Target, a site-specific adenine DNA-methyltransferase from Priestia, possibly a single domain of it: MNKQLMTNLVNTLTKYKDGTGEHDRAIFETFLYGVFDEKNRNYTVIQHLPLLAEVLAEKKRVDLVDDITFANHNAAHELDVHLRELKY

Starting binder, a 64-residue minibinder: SKEERELLRRALRKFQRLVKLDERNIRRIEALPPTEKLEKFKKKFEEMRKINKEIVEVFKKQLA

A model of the two together, with the target as the first chain:
């Protein structure tokens, strides 16, 4: 993944999903989350997150950086759920 | 531009906070008896910590 390809991807996703609110967030979260599961392709999206952050900053869309943080919050929530299940 | 830089600083602080949160969650897991599932969680947080640190450096360069 190079910078021009990332820029084209961001332009396409933004244009396609602009203005749909919840739908835009879910797609960005799916794209940005990447999949840590062994069943899915390793790290394809997450290893590109620093380049995505750079492109978002250049496009003055740093407001979308909050969608990058969703992966952390979801993983933290999943951990909290798991720990709660372990403690009777 | 001034507002743009403020948004970048806020984003930088968010990712710096996420690095600390990742480190906290790794320590929470390390304080427990190891299981396969907890090791998978730990690997996720270690990878996210690495990526978040790289994002911090990206934003620091944009602010320089």

The site lies mostly on target helices, with a loop contributing K60, V62 and D63. Its middle is largely nonpolar: I46, L49, P50, A53, V65, I68, A71, A75, A76 and L79. Charged and polar residues are scattered around and between these, among them D66, N72, E78, D80 and H82. Y43 is an exposed aromatic residue on the same face.

Two binder helices covered this surface in the starting design. On helix 1, L8 lay against V62, F15 sat among V65, I68 and T69, and L18 touched T69 and N72. K14 and R28 formed salt bridges with D66 and D80, and D22 hydrogen-bonded to N72. On helix 2, F41 and F45 covered the region around E78, L79 and A75, M48 reached N72 and A75, and I51, I55, V58 and F59 ran along the stretch from I46 to A53.

Structures and binding changes alike were computed by modelling, and nothing here was measured in the laboratory. Each variant was compared with the parent sequence, meaning the best design up to that point.

## I51→A

I51, on helix 2 of the binder, touched I46, L49 and P50 of the target. The change cut this branched side chain down to a single methyl group.

The variant was favored by the calculation, and A51 was carried forward into the parent sequence. The alanine kept contact with P50 but gave up I46 and L49. Fewer contacts would not normally suggest a gain, so the contacts do not explain this result.

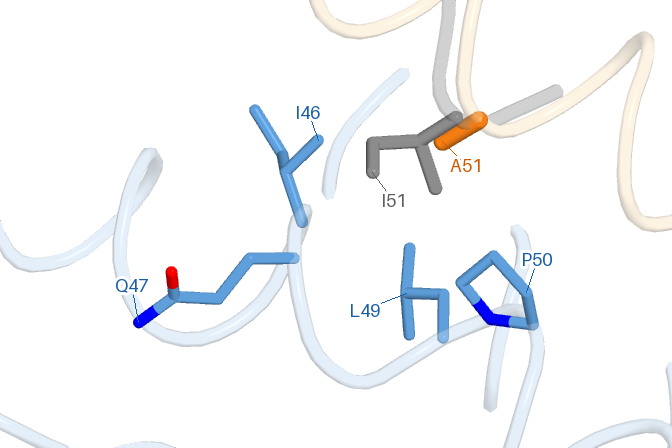
I51→A in close-up, with the old side chain in gray, the new one in orange, and target residues I46, Q47, L49 and P50 in blue. Throughout, dashed lines are the polar contacts of just the one model drawn; only those that persist from model to model count as bonds in the text.

## L18→N + N25→G

Both positions are on helix 1. L18 lay against T69 and N72 of the target, while N25 touched L79. This variant made the first side chain polar and removed the second altogether.

The pair was disfavored by the calculation, and the parent sequence stayed as it was. N18 held on to N72 but lost T69, and G25 had almost no contact with L79. Lost side-chain contact probably contributed, but the two changes were made together and their effects cannot be separated.

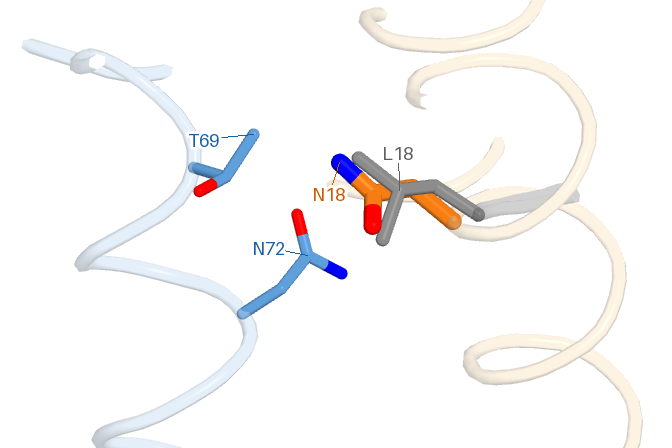
L18→N in close-up, with target residues T69 and N72.

## L7→F

L7, near the start of helix 1, made only slight contact with V62 of the target. The change put a bulkier aromatic ring in its place.

It was expected to reduce affinity by a large margin, so L7 was kept. F7 touched V62 no more than the leucine had, and the binder settled into a different position on the target. The larger ring may not have fitted the original arrangement.

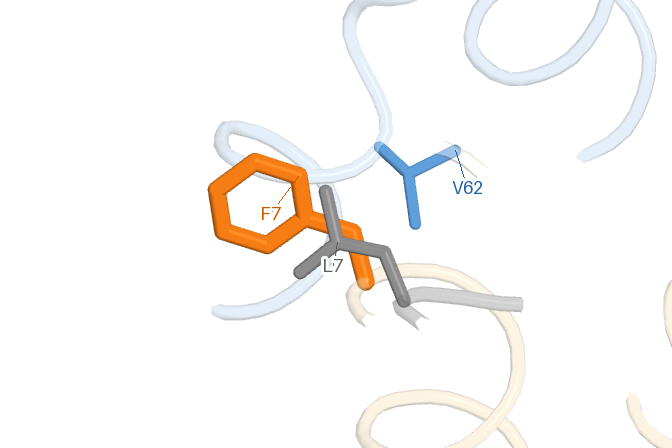
L7→F in close-up, with target residue V62.

## F59→M

Toward the end of helix 2, F59 lay against A53 and V65 of the target. Methionine is also nonpolar, but it is flexible and has no ring.

The calculation disfavored this variant, and the parent sequence kept its phenylalanine. M59 still touched A53 but no longer reached V65. Elsewhere, the binder's L7 gained contact with V62, which evidently did not make up the difference. The likeliest reason is the loss of the broad aromatic surface.

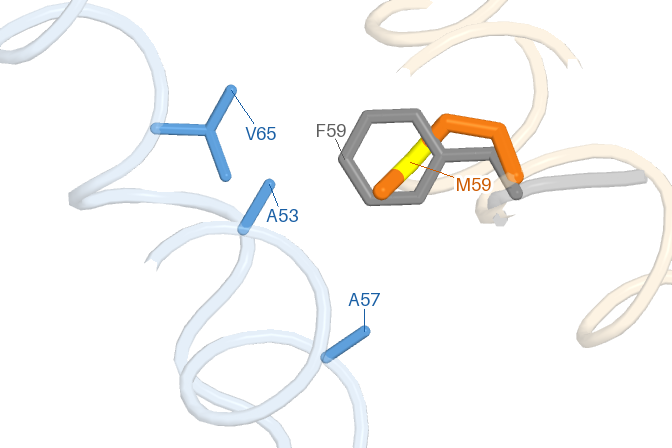
F59→M in close-up, with target residues A53, A57 and V65.

## E54→F

E54 is on helix 2, where it touched P50 of the target. The change replaced a negatively charged side chain with a large nonpolar one.

Predicted affinity fell sharply, and E54 stayed. F54 met the same target residue, P50, as the glutamate had. The contacts therefore do not account for the size of the loss. They show only that a nonpolar neighbor did not make this a good place for an aromatic ring.

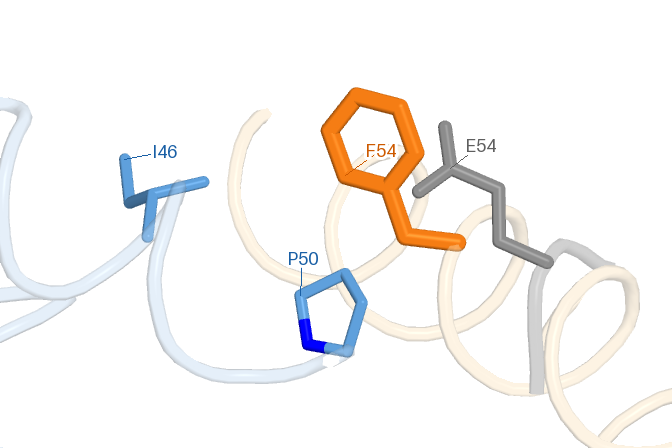
E54→F in close-up, with target residues I46 and P50.

## I55→V

I55, one position further along helix 2, touched L49, P50 and A53 of the target. Valine is also branched and nonpolar, but one carbon shorter.

The calculation saw essentially no difference, and the parent sequence kept isoleucine. V55 still met L49 and A53 but lost P50, while the binder's A51 picked up contact with L49. The similar shape and polarity of the two side chains probably explain why so little changed.

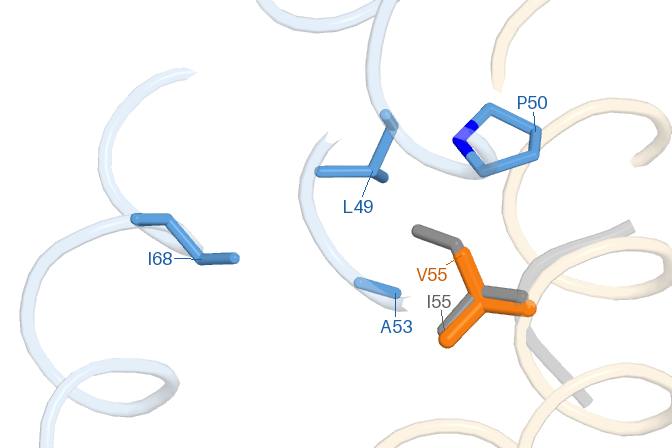
I55→V in close-up, with target residues L49, P50, A53 and I68.

## F59→V

This variant returned to F59, which touched A53 and V65 of the target. Here the ring gave way to a small branched side chain.

The change was strongly disfavored by the calculation, more so than methionine at the same position, and F59 was retained. V59 had no lasting contact with the target, and the binder's E4 also lost its contact with K60. Valine was probably too short to cover the nonpolar surface that phenylalanine had reached.

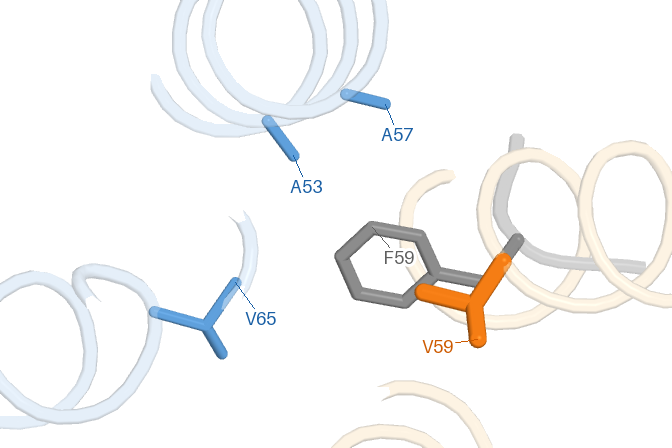
F59→V in close-up, with target residues A53, A57 and V65.

## M48→L

M48, near the middle of helix 2, touched I46, N72 and A75 of the target in the parent sequence. The change exchanged a long, flexible nonpolar side chain for a more compact, branched one.

It was expected to enhance affinity, and L48 joined A51 in the parent sequence. L48 kept I46 and N72 and met A71 instead of A75. The binder's L7 also gained contact with V62. A compact nonpolar side chain may simply suit this mostly nonpolar spot better.

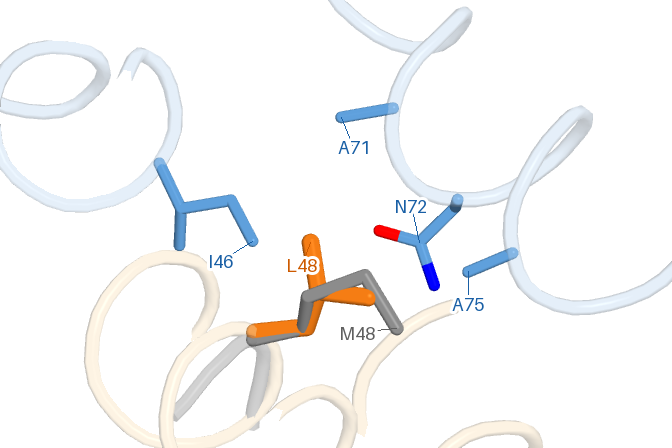
M48→L in close-up, with target residues I46, A71, N72 and A75.

## K14→I + F41→I

K14, on helix 1, touched D66 and T69 of the target and formed a salt bridge with D66. F41, on helix 2, lay against E78, L79 and H82. Both became isoleucine.

Together they were favored by the calculation, and both were carried forward. I14 made only slight contact with V65, D66 and T69, whereas I41 met the same three residues as the phenylalanine had. Around them, the binder's R10 formed a salt bridge with D66, L7 gained D63, and K44 exchanged A75 for Y43. R10 may have made up for the charge lost at position 14, but the share of the gain due to each change is unknown.

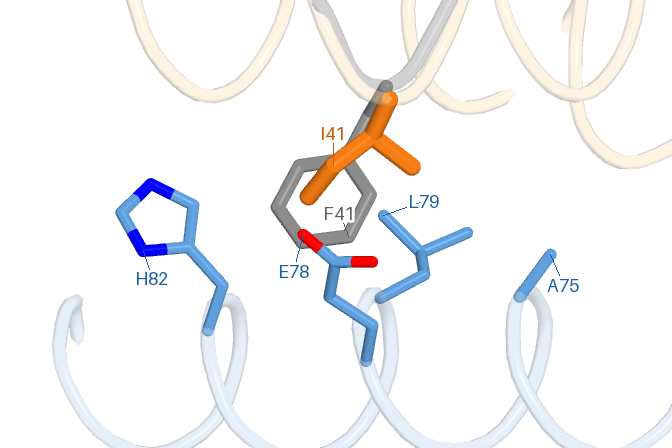
F41→I in close-up, with target residues A75, E78, L79 and H82.

## L48→Q

L48, by now part of the parent sequence, touched I46, A71 and N72 of the target. Glutamine is longer and brings a polar amide.

This variant was heavily disfavored by the calculation, and leucine stayed. Q48 kept I46 and N72 and hydrogen-bonded to the backbone of N72, but it lost A71. The binder's D22 also lost its hydrogen bond to N72, while V58 gained contact with A53. The new hydrogen bond probably did not repay the cost of placing a polar group among nonpolar neighbors.

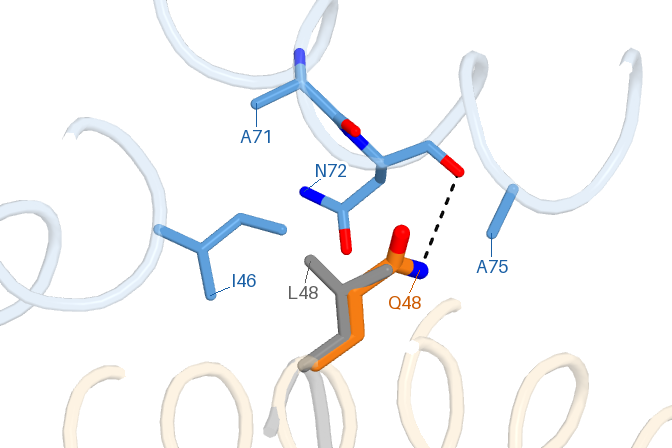
L48→Q in close-up, with target residues I46, A71, N72 and A75.

## E47→Y

E47, on helix 2, touched Y43 of the target and hydrogen-bonded to Q47, the target residue that happens to share its number. The change swapped its charge for an aromatic ring.

Predicted affinity was about level with the parent sequence, which kept glutamate. Y47 still touched both Y43 and Q47, though without the hydrogen bond. Added ring contact may have offset the lost polar interaction.

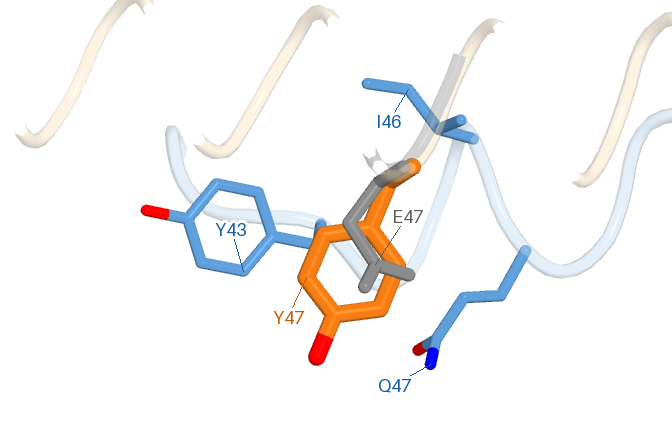
E47→Y in close-up, with target residues Y43, I46 and Q47.

## F15→W + L48→H

F15, on helix 1, lay among V65, I68 and T69 of the target, and L48, on helix 2, touched I46, A71 and N72. The variant enlarged the first aromatic side chain and made the second polar.

The calculation disfavored the pair by a wide margin, and neither change was kept. The model could not place this binder reliably, so there are no trustworthy contacts for W15 or H48. The loss cannot be assigned to either one.

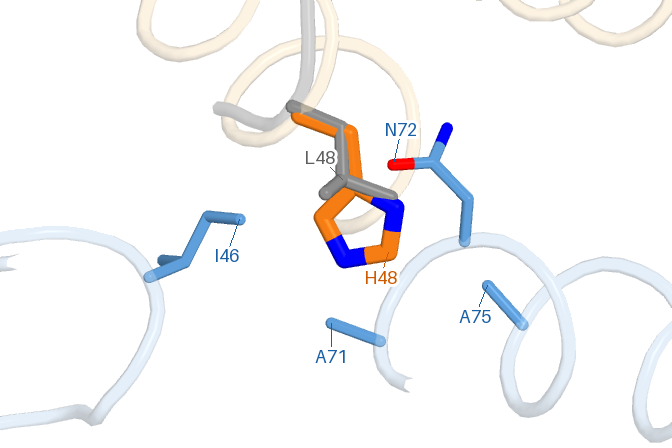
L48→H in close-up, with target residues I46, A71, N72 and A75.

## K44→L

K44, on helix 2, touched N42 and Y43 of the target and formed a salt bridge with E78. Leucine removed the positive charge.

The variant was expected to enhance affinity, and L44 entered the parent sequence. It kept Y43 but gave up both N42 and the salt bridge. Nonpolar contact with the aromatic Y43 may have been worth more here than the charge pairing with E78.

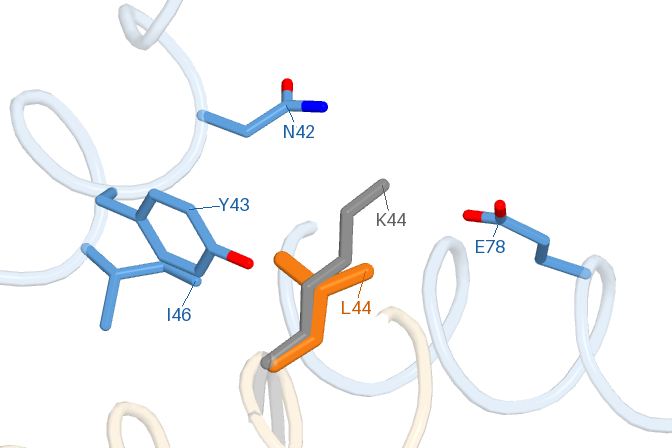
K44→L in close-up, with target residues N42, Y43, I46 and E78.

## Q62→E

Q62, near the end of helix 2, touched A57 of the target. Glutamate is almost the same size but carries a negative charge.

The calculation gave the two about equal standing, and the parent sequence kept glutamine. E62 touched A57 just as Q62 had. Alanine offers no charge to attract or repel, which fits the lack of any clear effect.

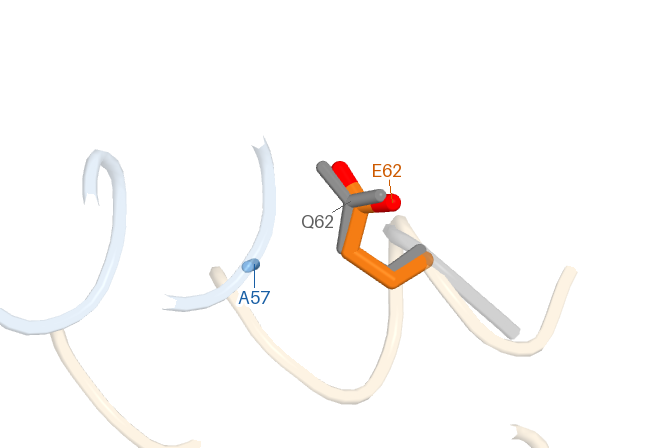
Q62→E in close-up, with target residue A57.

## N25→L

N25, on helix 1, touched L79 of the target. This change made the position nonpolar, and this time it was tested alone.

It was strongly disfavored by the calculation, so asparagine stayed. L25 still touched L79, but the binder's I41 lost H82, while T35 gained a hydrogen bond to that same residue. Although a leucine facing a leucine looks sensible on paper, the bulkier side chain may have disturbed the packing nearby.

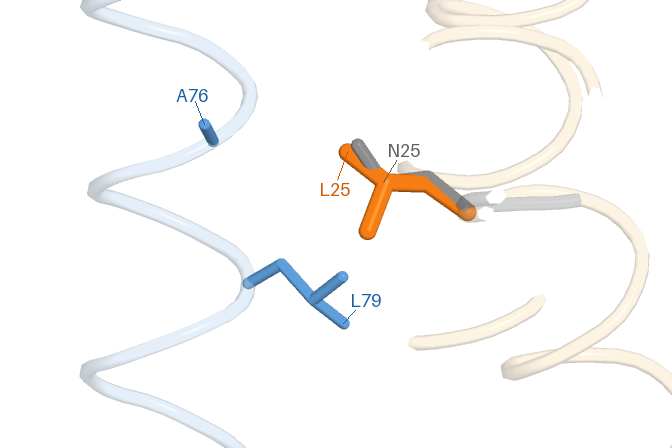
N25→L in close-up, with target residues A76 and L79.

## I55→A

I55 touched L49, P50 and A53 of the target. Valine had already been tried here, and alanine shortened the side chain further.

The calculation predicted a large loss of affinity, and I55 stayed. A55 made only slight contact with A53. F15 gained L49, and R28 and K37 formed salt bridges with D80 and E85, but L7 lost D63, K43 lost Y43, and E47 lost its hydrogen bond to Q47. Alanine was probably too small to fill the space that isoleucine and valine could both occupy.

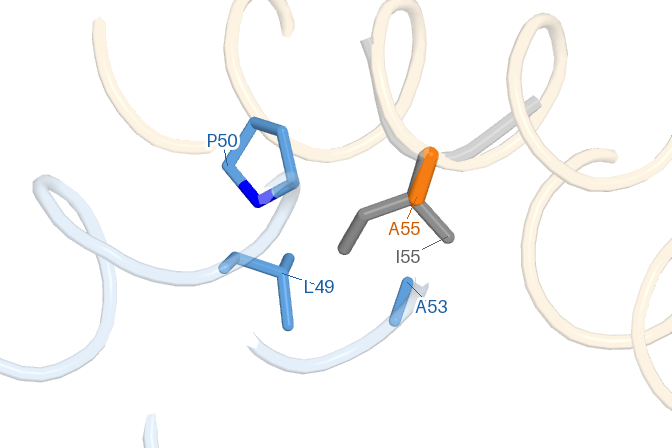
I55→A in close-up, with target residues L49, P50 and A53.

## The best design

The best design carried K14→I, F41→I, K44→L, M48→L and I51→A, and its predicted affinity was far better than that of the starting binder.

Final binder: SKEERELLRRALRIFQRLVKLDERNIRRIEALPPTEKLEKIKKLFEELRKANKEIVEVFKKQLA

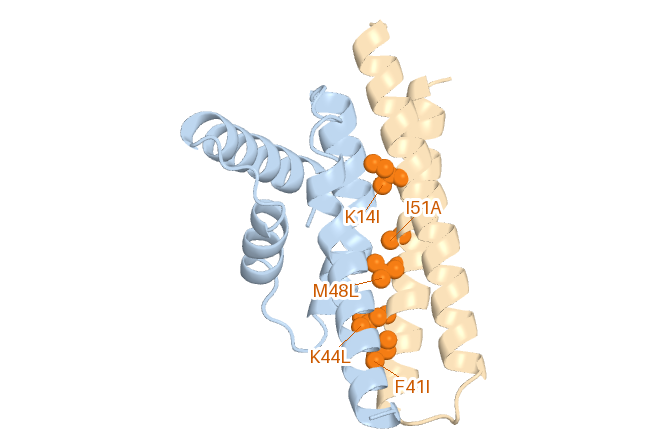
The whole final complex, with the target in pale blue, the binder in pale orange, and the side chains that differ from the start as orange spheres.

## What this target wants from a binder

The predictions favor a nonpolar core on helix 2. Position 48 wants a compact nonpolar side chain against I46, A71 and N72: leucine did better than methionine, and glutamine did much worse. Position 55 needs a branched side chain facing L49 and A53, since isoleucine and valine were about equal and alanine was poor. Position 59 wants the ring of phenylalanine against A53 and V65.

Bigger is not always better. Alanine was preferred over isoleucine at position 51, and phenylalanine was a poor choice at positions 7 and 54. At position 25, beside L79, asparagine was better than leucine. Glycine there was tested only alongside a change at position 18.

Charge pairing mattered less than might be expected. Leucine at position 44, against Y43, beat a lysine that had a salt bridge with E78. Isoleucines at positions 14 and 41 were favored as a pair, so neither has been shown to help alone. Positions 47 and 62 were tolerant of the single change tried at each.

The predictions therefore advise against polar side chains at position 48, small ones at 55 and 59, and added bulk at 7, 25 and 54. F15 and L18 make central contacts, but they were altered only in paired variants, so their individual importance remains open.